Designing a minibinder against a Mariniradius DUF4174 protein

A lysine sits on a strand of the target, a DUF4174 domain-containing protein from Mariniradius, just beyond a loop bearing an aspartate and two glycines. Our starting design, a 73-residue minibinder, lays two helices and its N-terminal loop around this site.

Target sequence: MQWKNRVVVYFPEKGKSLEAKGLEEEMAELKLVWFNLDNDLKTNYPKPIHPDFVHSLKGKFDDVSPGSWVLLGLDGGIKLSGRGDPDWKLIFSTINSMPMRRAETKREIYF

Starting binder: SFIDMVDDPAFFASLTEEQVREYLAELVIMARHLYELYREGGGRLNALERAQYRYIRRMRARLNARLAELLAQ

In silico complex, binder last:
């Protein structure tokens, strides 16, 4: 599996960028990275981004209107999509309802 | 390049009946949310929503096929 993180991709409207201030701890807990797919790629991913990854992502979503976003699960599947700015409350509640996330939390509780 | 897990036969062959049923339940939740977007968008899906719809349909088909295999054992 090439994905180790859950991924949010935002396709910004002109003059907008992704807002995620104050959410860093929760995103780390959920293994969630985000990408603001603008001319100046922005992300919270701590490592350099290979250009092939960016090209693959743009190719996968080449017909997307600005002002929308998608949540990719650990399995690379499109778990949630939305219009407008990323709805972080909805995104987090959706991740926490997933079978893979509940299994993670259960293991942490039991050691 | 990205490899969508729905295109990996080995992934599905590894699933137990319990895991298949958990994934199917997740797809129901995803489909409900997508249907709400469809209604709010005046009976239309945008490109991302159509991609999600295609993923849900393909994943459900593979999961149902695996379930049928497990039940035939």
């Amino acid at each position: 599996m090439q994905w180790k993180n859950r991924v949010v991709v935002y396709f910004p409207e002109k003059g907008k960028s992704l807002e995620a201030k104050g959410l860093e701890e929760e995103m780390a807990e959920l293994k969630l990275v985000w990408f603001n797919l603008d001319n100046d790629l922005k992300t919270n991913y701590p490592k350099p981004i290979h250009p092939d990854f960016v090209h693959s992502l743009k190719g996968k979503f080449d017909d997307v209107s600005p002002g929308s976003w998608v949540l990719l699960g650990l399995d690379g599947g499109i778990k949630l999509s939305g219009r407008g700015d990323p709805d972080w409350k909805l995104i987090f509640s959706t991740i926490n309802s997933m079978p893979m996330r509940r299994a993670e939390t259960k293991r942490e509780i039991y050691f | 390049s990205f490899i969508d897990m729905v295109d990996d036969p080995a992934f599905f062959a590894s699933l137990t009946e319990e895991q298949v049923r958990e994934y199917l339940a997740e797809l129901v939740i995803m489909a409900r949310h997508l249907y709400e977007l469809y209604r709010e968008g005046g009976g239309r899906l945008n490109a991302l929503e159509r991609a999600q719809y295609r993923y849900i349909r393909r994943m459900r088909a593979r999961l149902n096929a695996r379930l049928a295999e497990l039940l035939a054992q």

Nothing here is measured in the laboratory; structures and binding effects alike are computational predictions. Each mutant is built on and compared with the incumbent, the best design so far. Positions always refer to the binder, while names such as K79, that lysine, refer to the target.

Problem. In helix 2, E to S at position 26 replaces a glutamate that forms a salt bridge with K79 and touches P99. In helix 3, Q to E at position 52 replaces a glutamine that rests on I78 and L80 and hydrogen-bonds to S81 and the K79 backbone. Is this mutant worth synthesizing if our goal is tighter predicted binding?

Solution. No, it is predicted to bind far worse, and no reliable pose emerges. Serine is likely too short for the salt bridge, and glutamate cannot donate hydrogen bonds as glutamine does. Either could be responsible.

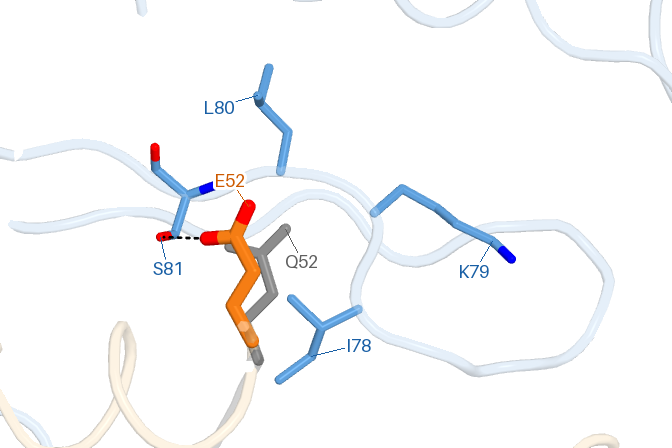
Q to E at position 52 beside I78, K79, L80 and S81, with the old side chain gray, the new one orange and target residues blue. The close-ups each come from a single predicted structure, whose polar contacts are dashed; some don't hold up in repeat predictions, and the text doesn't count them.

Problem. Take F to I at position 2, a loop residue lying against F53, and L to Q at position 37, which grazes S81 and R83 from helix 2. Should we prioritize this pair?

Solution. There is no particular reason to; predicted binding is about unchanged. Isoleucine touches F53 and L57, and glutamine hydrogen-bonds to the S81 backbone. New contacts need not bring a net gain, and the incumbent stays.

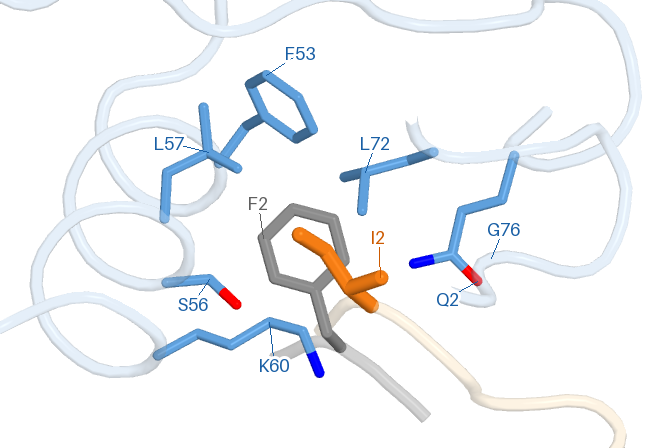
F to I at position 2, near F53, L57 and K60.

Problem. Consider M to P at position 5, in the loop touching D75, and M to E at position 30, in helix 2 against K79. Does this weaken predicted binding?

Solution. No, it is predicted to strengthen it, and this mutant becomes the incumbent. Proline settles on G76 and G77, while glutamate bridges to K79 and touches M98. The isoleucine at position 3 gains L57, K60 and L72, though position 52 loses its bond to the S81 backbone. A stiffer loop or the added charge pair could explain the gain.

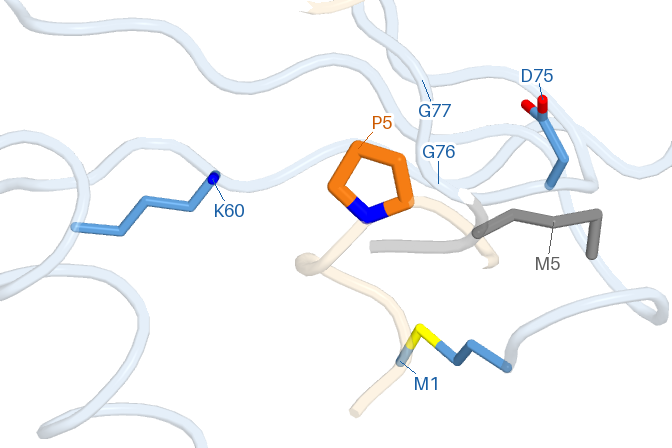
M to P at position 5, near D75, G76 and G77.

Problem. Now try P to F at position 5, which covers G76 and G77, and Y to H at position 23, which hydrogen-bonds to D75 and touches M100 from helix 2. Is this one worth making?

Solution. No, it is expected to bind worse. Phenylalanine lies on W3 and D75 instead of the glycines, and histidine keeps both neighbors but loses the hydrogen bond. Position 4 also gives up a salt bridge with K60, so a disturbed loop may share the blame.

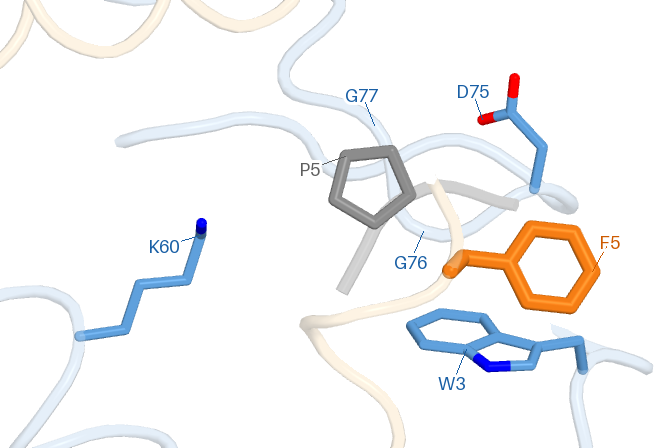
P to F at position 5, near W3, D75, G76 and G77.

Problem. This mutant has P to K at position 5, over the glycines; E to I at position 26, which pairs with K79 and touches M98, P99 and M100; and N to D at position 46, a loop residue skimming R83. Does it deserve priority?

Solution. No, predicted binding falls sharply, without a dependable pose. Isoleucine cannot pair with K79, a plausible cost, but the other mutations may contribute.

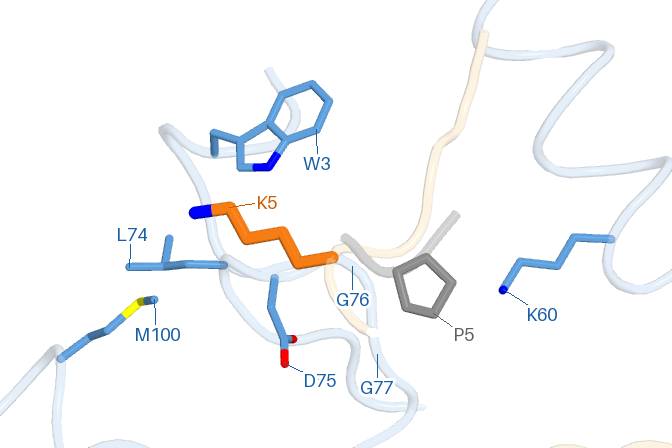
P to K at position 5, near K60, D75, G76 and G77.

Problem. I to H at position 29 alters a helix 2 residue that brushes S97, M98 and P99. Q to M at position 52 alters the one touching I78 and bonded to the K79 backbone. Is modelled binding weakened?

Solution. Yes, severely in the prediction, which leaves the pose uncertain. Methionine has glutamine's reach but no amide, so the strand may need a polar partner. Histidine may also suit its largely nonpolar neighbors poorly.

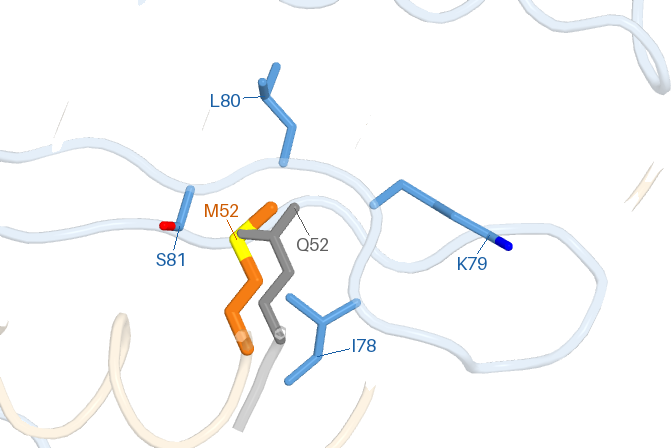
Q to M at position 52, beside I78, K79, L80 and S81.

Problem. Combine V to R at position 6, a loop residue touching W3 and bonded backbone to backbone with D75; Y to H at position 23, another D75 partner; and L to V at position 48, in helix 3 against F61, V64, V70 and S81. Is this worth synthesizing?

Solution. No, much weaker binding is expected, and no convincing pose appears. Valine may underfill the hydrophobic patch, although changes to both D75 partners cloud that inference.

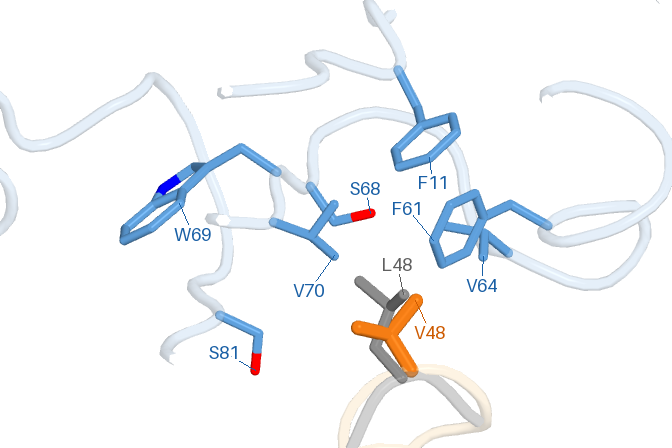
L to V at position 48, among F61, V64, V70 and S81.

Problem. Helix 2 receives E to D at position 22, which touches P99; Y to R at position 23, bonded to D75; and H to N at position 33, resting on L80. Should this go to the front of the queue?

Solution. No, computed binding drops steeply. Aspartate keeps P99 and arginine forms a salt bridge with D75, but asparagine has no lasting contact, and position 3 leaves L57, K60 and L72. The new charge pair apparently cannot repay the lost packing.

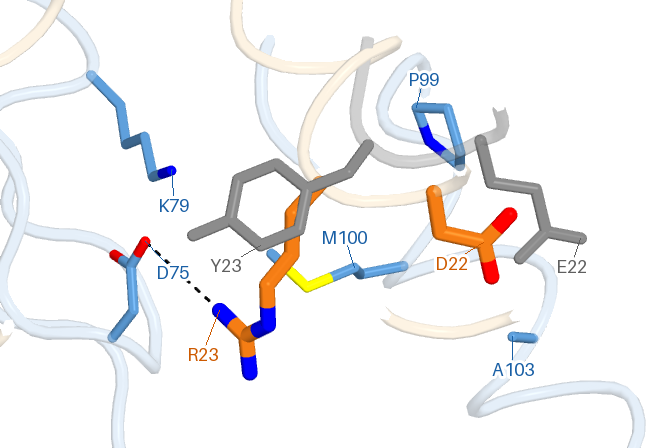
Y to R at position 23 and E to D at position 22, near D75, P99 and M100.

Problem. Take V to M at position 6, which meets W3 and D75, with two mutations in helix 3: E to K at position 49, lightly touching S81, and A to G at position 51, lightly touching I78. Do they weaken computed binding?

Solution. Yes, the predicted loss is large. The pose shifts and lysine hydrogen-bonds to S81, but neither methionine nor glycine holds steady contact. Losing the backbone bond to D75 may matter, and glycine tends to destabilize helices.

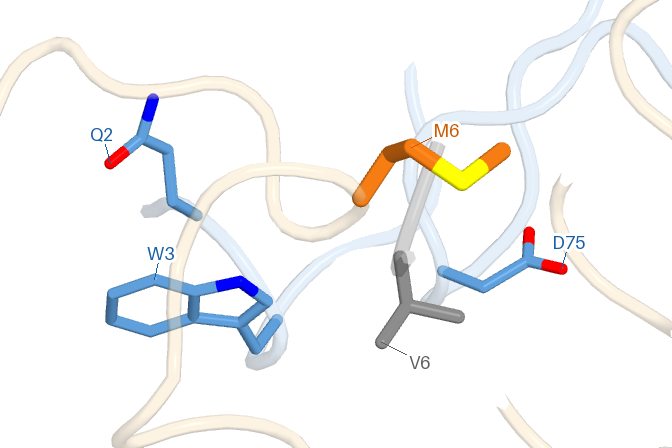
V to M at position 6, near Q2, W3 and D75.

Problem. What about V to L at position 6, beside W3 and D75, with L to G at position 48, the contact for F61, V64, V70 and S81? Is that worth making?

Solution. No, it is predicted to bind far worse, with no trustworthy pose. Glycine offers the hydrophobic patch no side chain, a likely penalty, though leucine may also fit the loop badly.

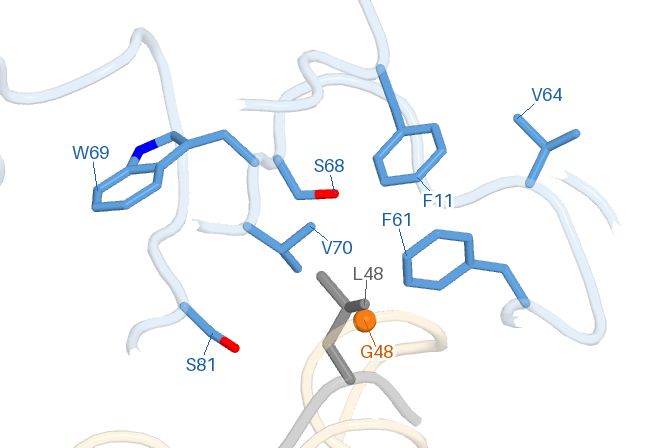
L to G at position 48, among F61, V64, V70 and S81.

Problem. E to Y at position 22, against P99, comes with L to F at position 37, at the edge of S81. Should we favor this mutant?

Solution. No, predicted binding falls heavily, and the pose is unresolved. Perhaps an aromatic ring crowds one site, but the sparse original contacts do not explain the result.

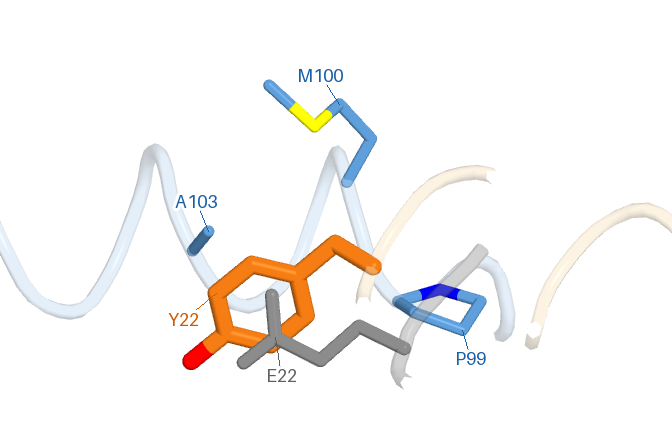
E to Y at position 22, near P99, M100 and A103.

Problem. I to P at position 3 changes the loop residue nestled against F53, L57, K60 and L72, and E to D at position 22 shortens the one on P99. Does predicted binding suffer?

Solution. Yes, it is modelled as weaker. Aspartate retains P99, while proline touches only Q2. Position 2 takes over L57 and L72, perhaps compensating only partly for the rearranged loop.

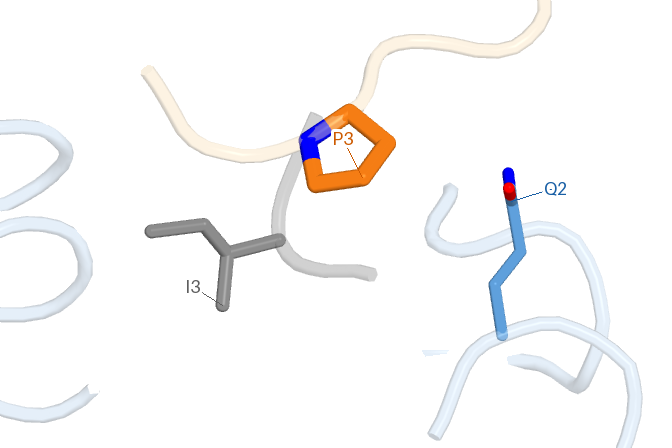
I to P at position 3, near Q2, with the old binder laid onto the new pose.

Problem. Try E to F at position 30, which bridges to K79 and touches M98, plus L to A at position 37, barely reaching S81. Is synthesis worthwhile?

Solution. No, it is predicted to bind worse. Phenylalanine contacts K79, T94 and M98 without a salt bridge, and alanine loses steady contact. The missing charge, the ring's bulk or the smaller residue at position 37 could each be the cause.

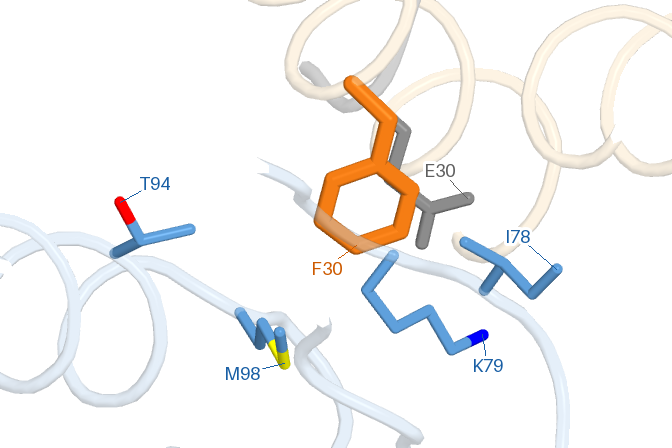
E to F at position 30, near K79, T94 and M98.

Problem. Pair E to M at position 22, on P99, with Y to H at position 23, which bonds to D75 and touches M100. Should this take priority?

Solution. No, predicted binding declines. Methionine adds M100, but histidine only skims its neighbors, and position 3 loses L57, K60 and L72. Histidine again fails to supply the bond to D75, plausibly because it is shorter than tyrosine.

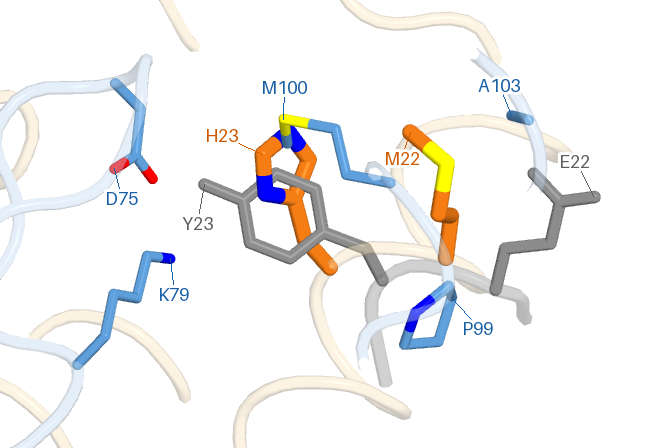
E to M at position 22 and Y to H at position 23, near D75, P99 and M100.

Problem. Consider L to Q at position 37, grazing S81, and two mutations in helix 3: A to R at position 47, grazing D63, and Y to R at position 55, which hydrogen-bonds to D75 and K79 and lies on G77. Do these weaken modelled binding?

Solution. No, they are predicted to strengthen it, and all three enter the incumbent. In a shifted pose, position 47 forms salt bridges with D62 and D63. Position 55 touches G76 and bonds to the D75 backbone, despite the like charge of nearby K60. Glutamine still only grazes S81, and position 3 loses its packing. Matching the acidic loop is an appealing explanation, though unproven.

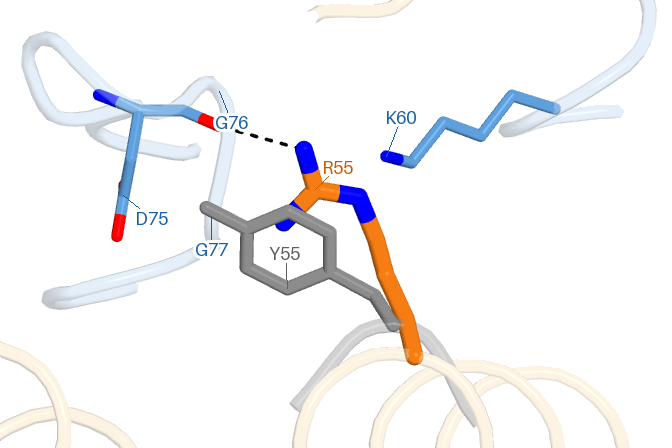
Y to R at position 55, near K60, D75, G76 and G77, with the old binder laid onto the new pose.

Problem. Now take L to V at position 48, currently against F61, and R to Y at position 55, currently beside K60, D75 and G76. Is this worth synthesizing?

Solution. No, it is expected to bind far worse. The pose moves, valine meets V64, V70 and I78, and tyrosine regains its bonds to D75 and K79. Since earlier incumbents carried that tyrosine, suspicion falls on the shorter valine, although arginine may matter in this background.

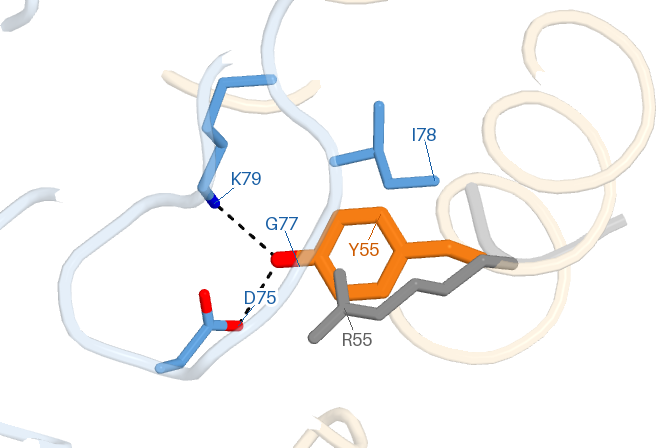
R to Y at position 55, near D75, G77, I78 and K79, with the old binder laid onto the new pose.

Problem. D to E at position 4 lengthens a loop residue just brushing K60 and D75. E to M at position 30 replaces a glutamate that bridges to K79, bonds to the I78 backbone and touches G77, close to the like-charged D75. Should we prioritize this mutant?

Solution. Yes, predicted binding rises, and it becomes the incumbent. The pose shifts again: position 4 forms a salt bridge with K60 and touches I78, while methionine rests on K79. Longer reach and relief of repulsion may both help. Evidently position 30 can do without a salt bridge.

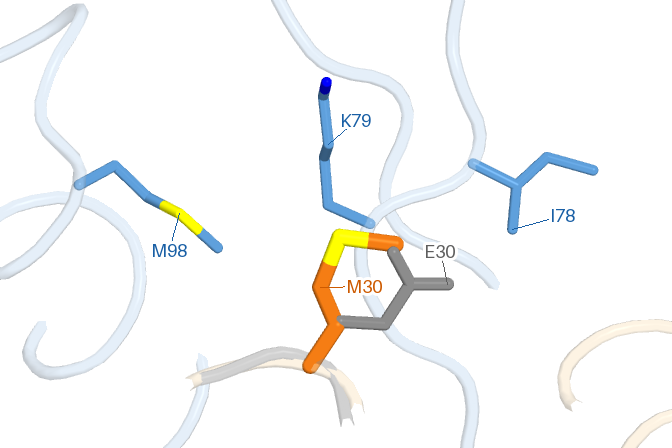
E to M at position 30, near I78, K79 and M98, with the old binder laid onto the new pose.

That mutant is the best overall, with a confidently modelled interface and far better predicted binding than the start. It carries E at position 4, P at 5, Q at 37 and R at 47 and 55, while position 30 is methionine once more.

Final binder: SFIEPVDDPAFFASLTEEQVREYLAELVIMARHLYEQYREGGGRLNRLERAQYRRIRRMRARLNARLAELLAQ

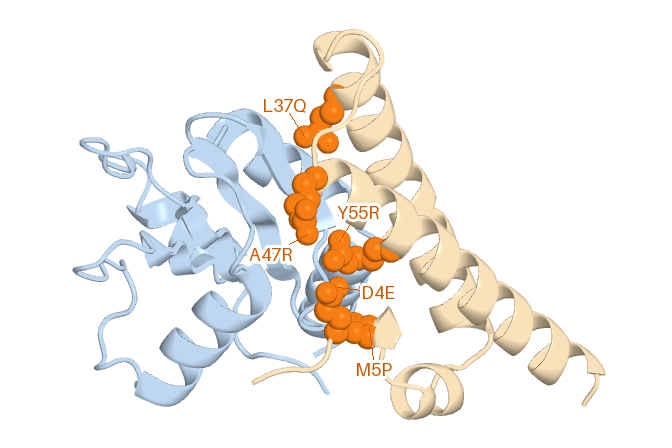
The final complex, with the target pale blue, the binder pale orange and side chains that differ from the start as orange spheres.

What does this target want? Mutations always come in groups here, so single-position preferences are inferences. At the central strand, the predictions favor glutamate at position 26 for K79 and glutamine at 52 for backbone hydrogen bonding. They favor leucine at 48 on the patch around V64 and V70, histidine at 33 against L80, and tyrosine at 23 bonded to D75.

Around that core, they favor charge pairs: glutamate at 4 with K60, arginine at 47 with D63, and glutamate at 49 with R83. Phenylalanine at 2 and proline at 5 supply loop packing, methionine at 30 covers K79, glutamine at 37 bonds to the S81 backbone, and arginine at 55 lies on I78.

The predictions argue against shrinking position 48, removing the acid at 26 or the amide at 52, replacing the tyrosine at 23, or enlarging the valine at 6.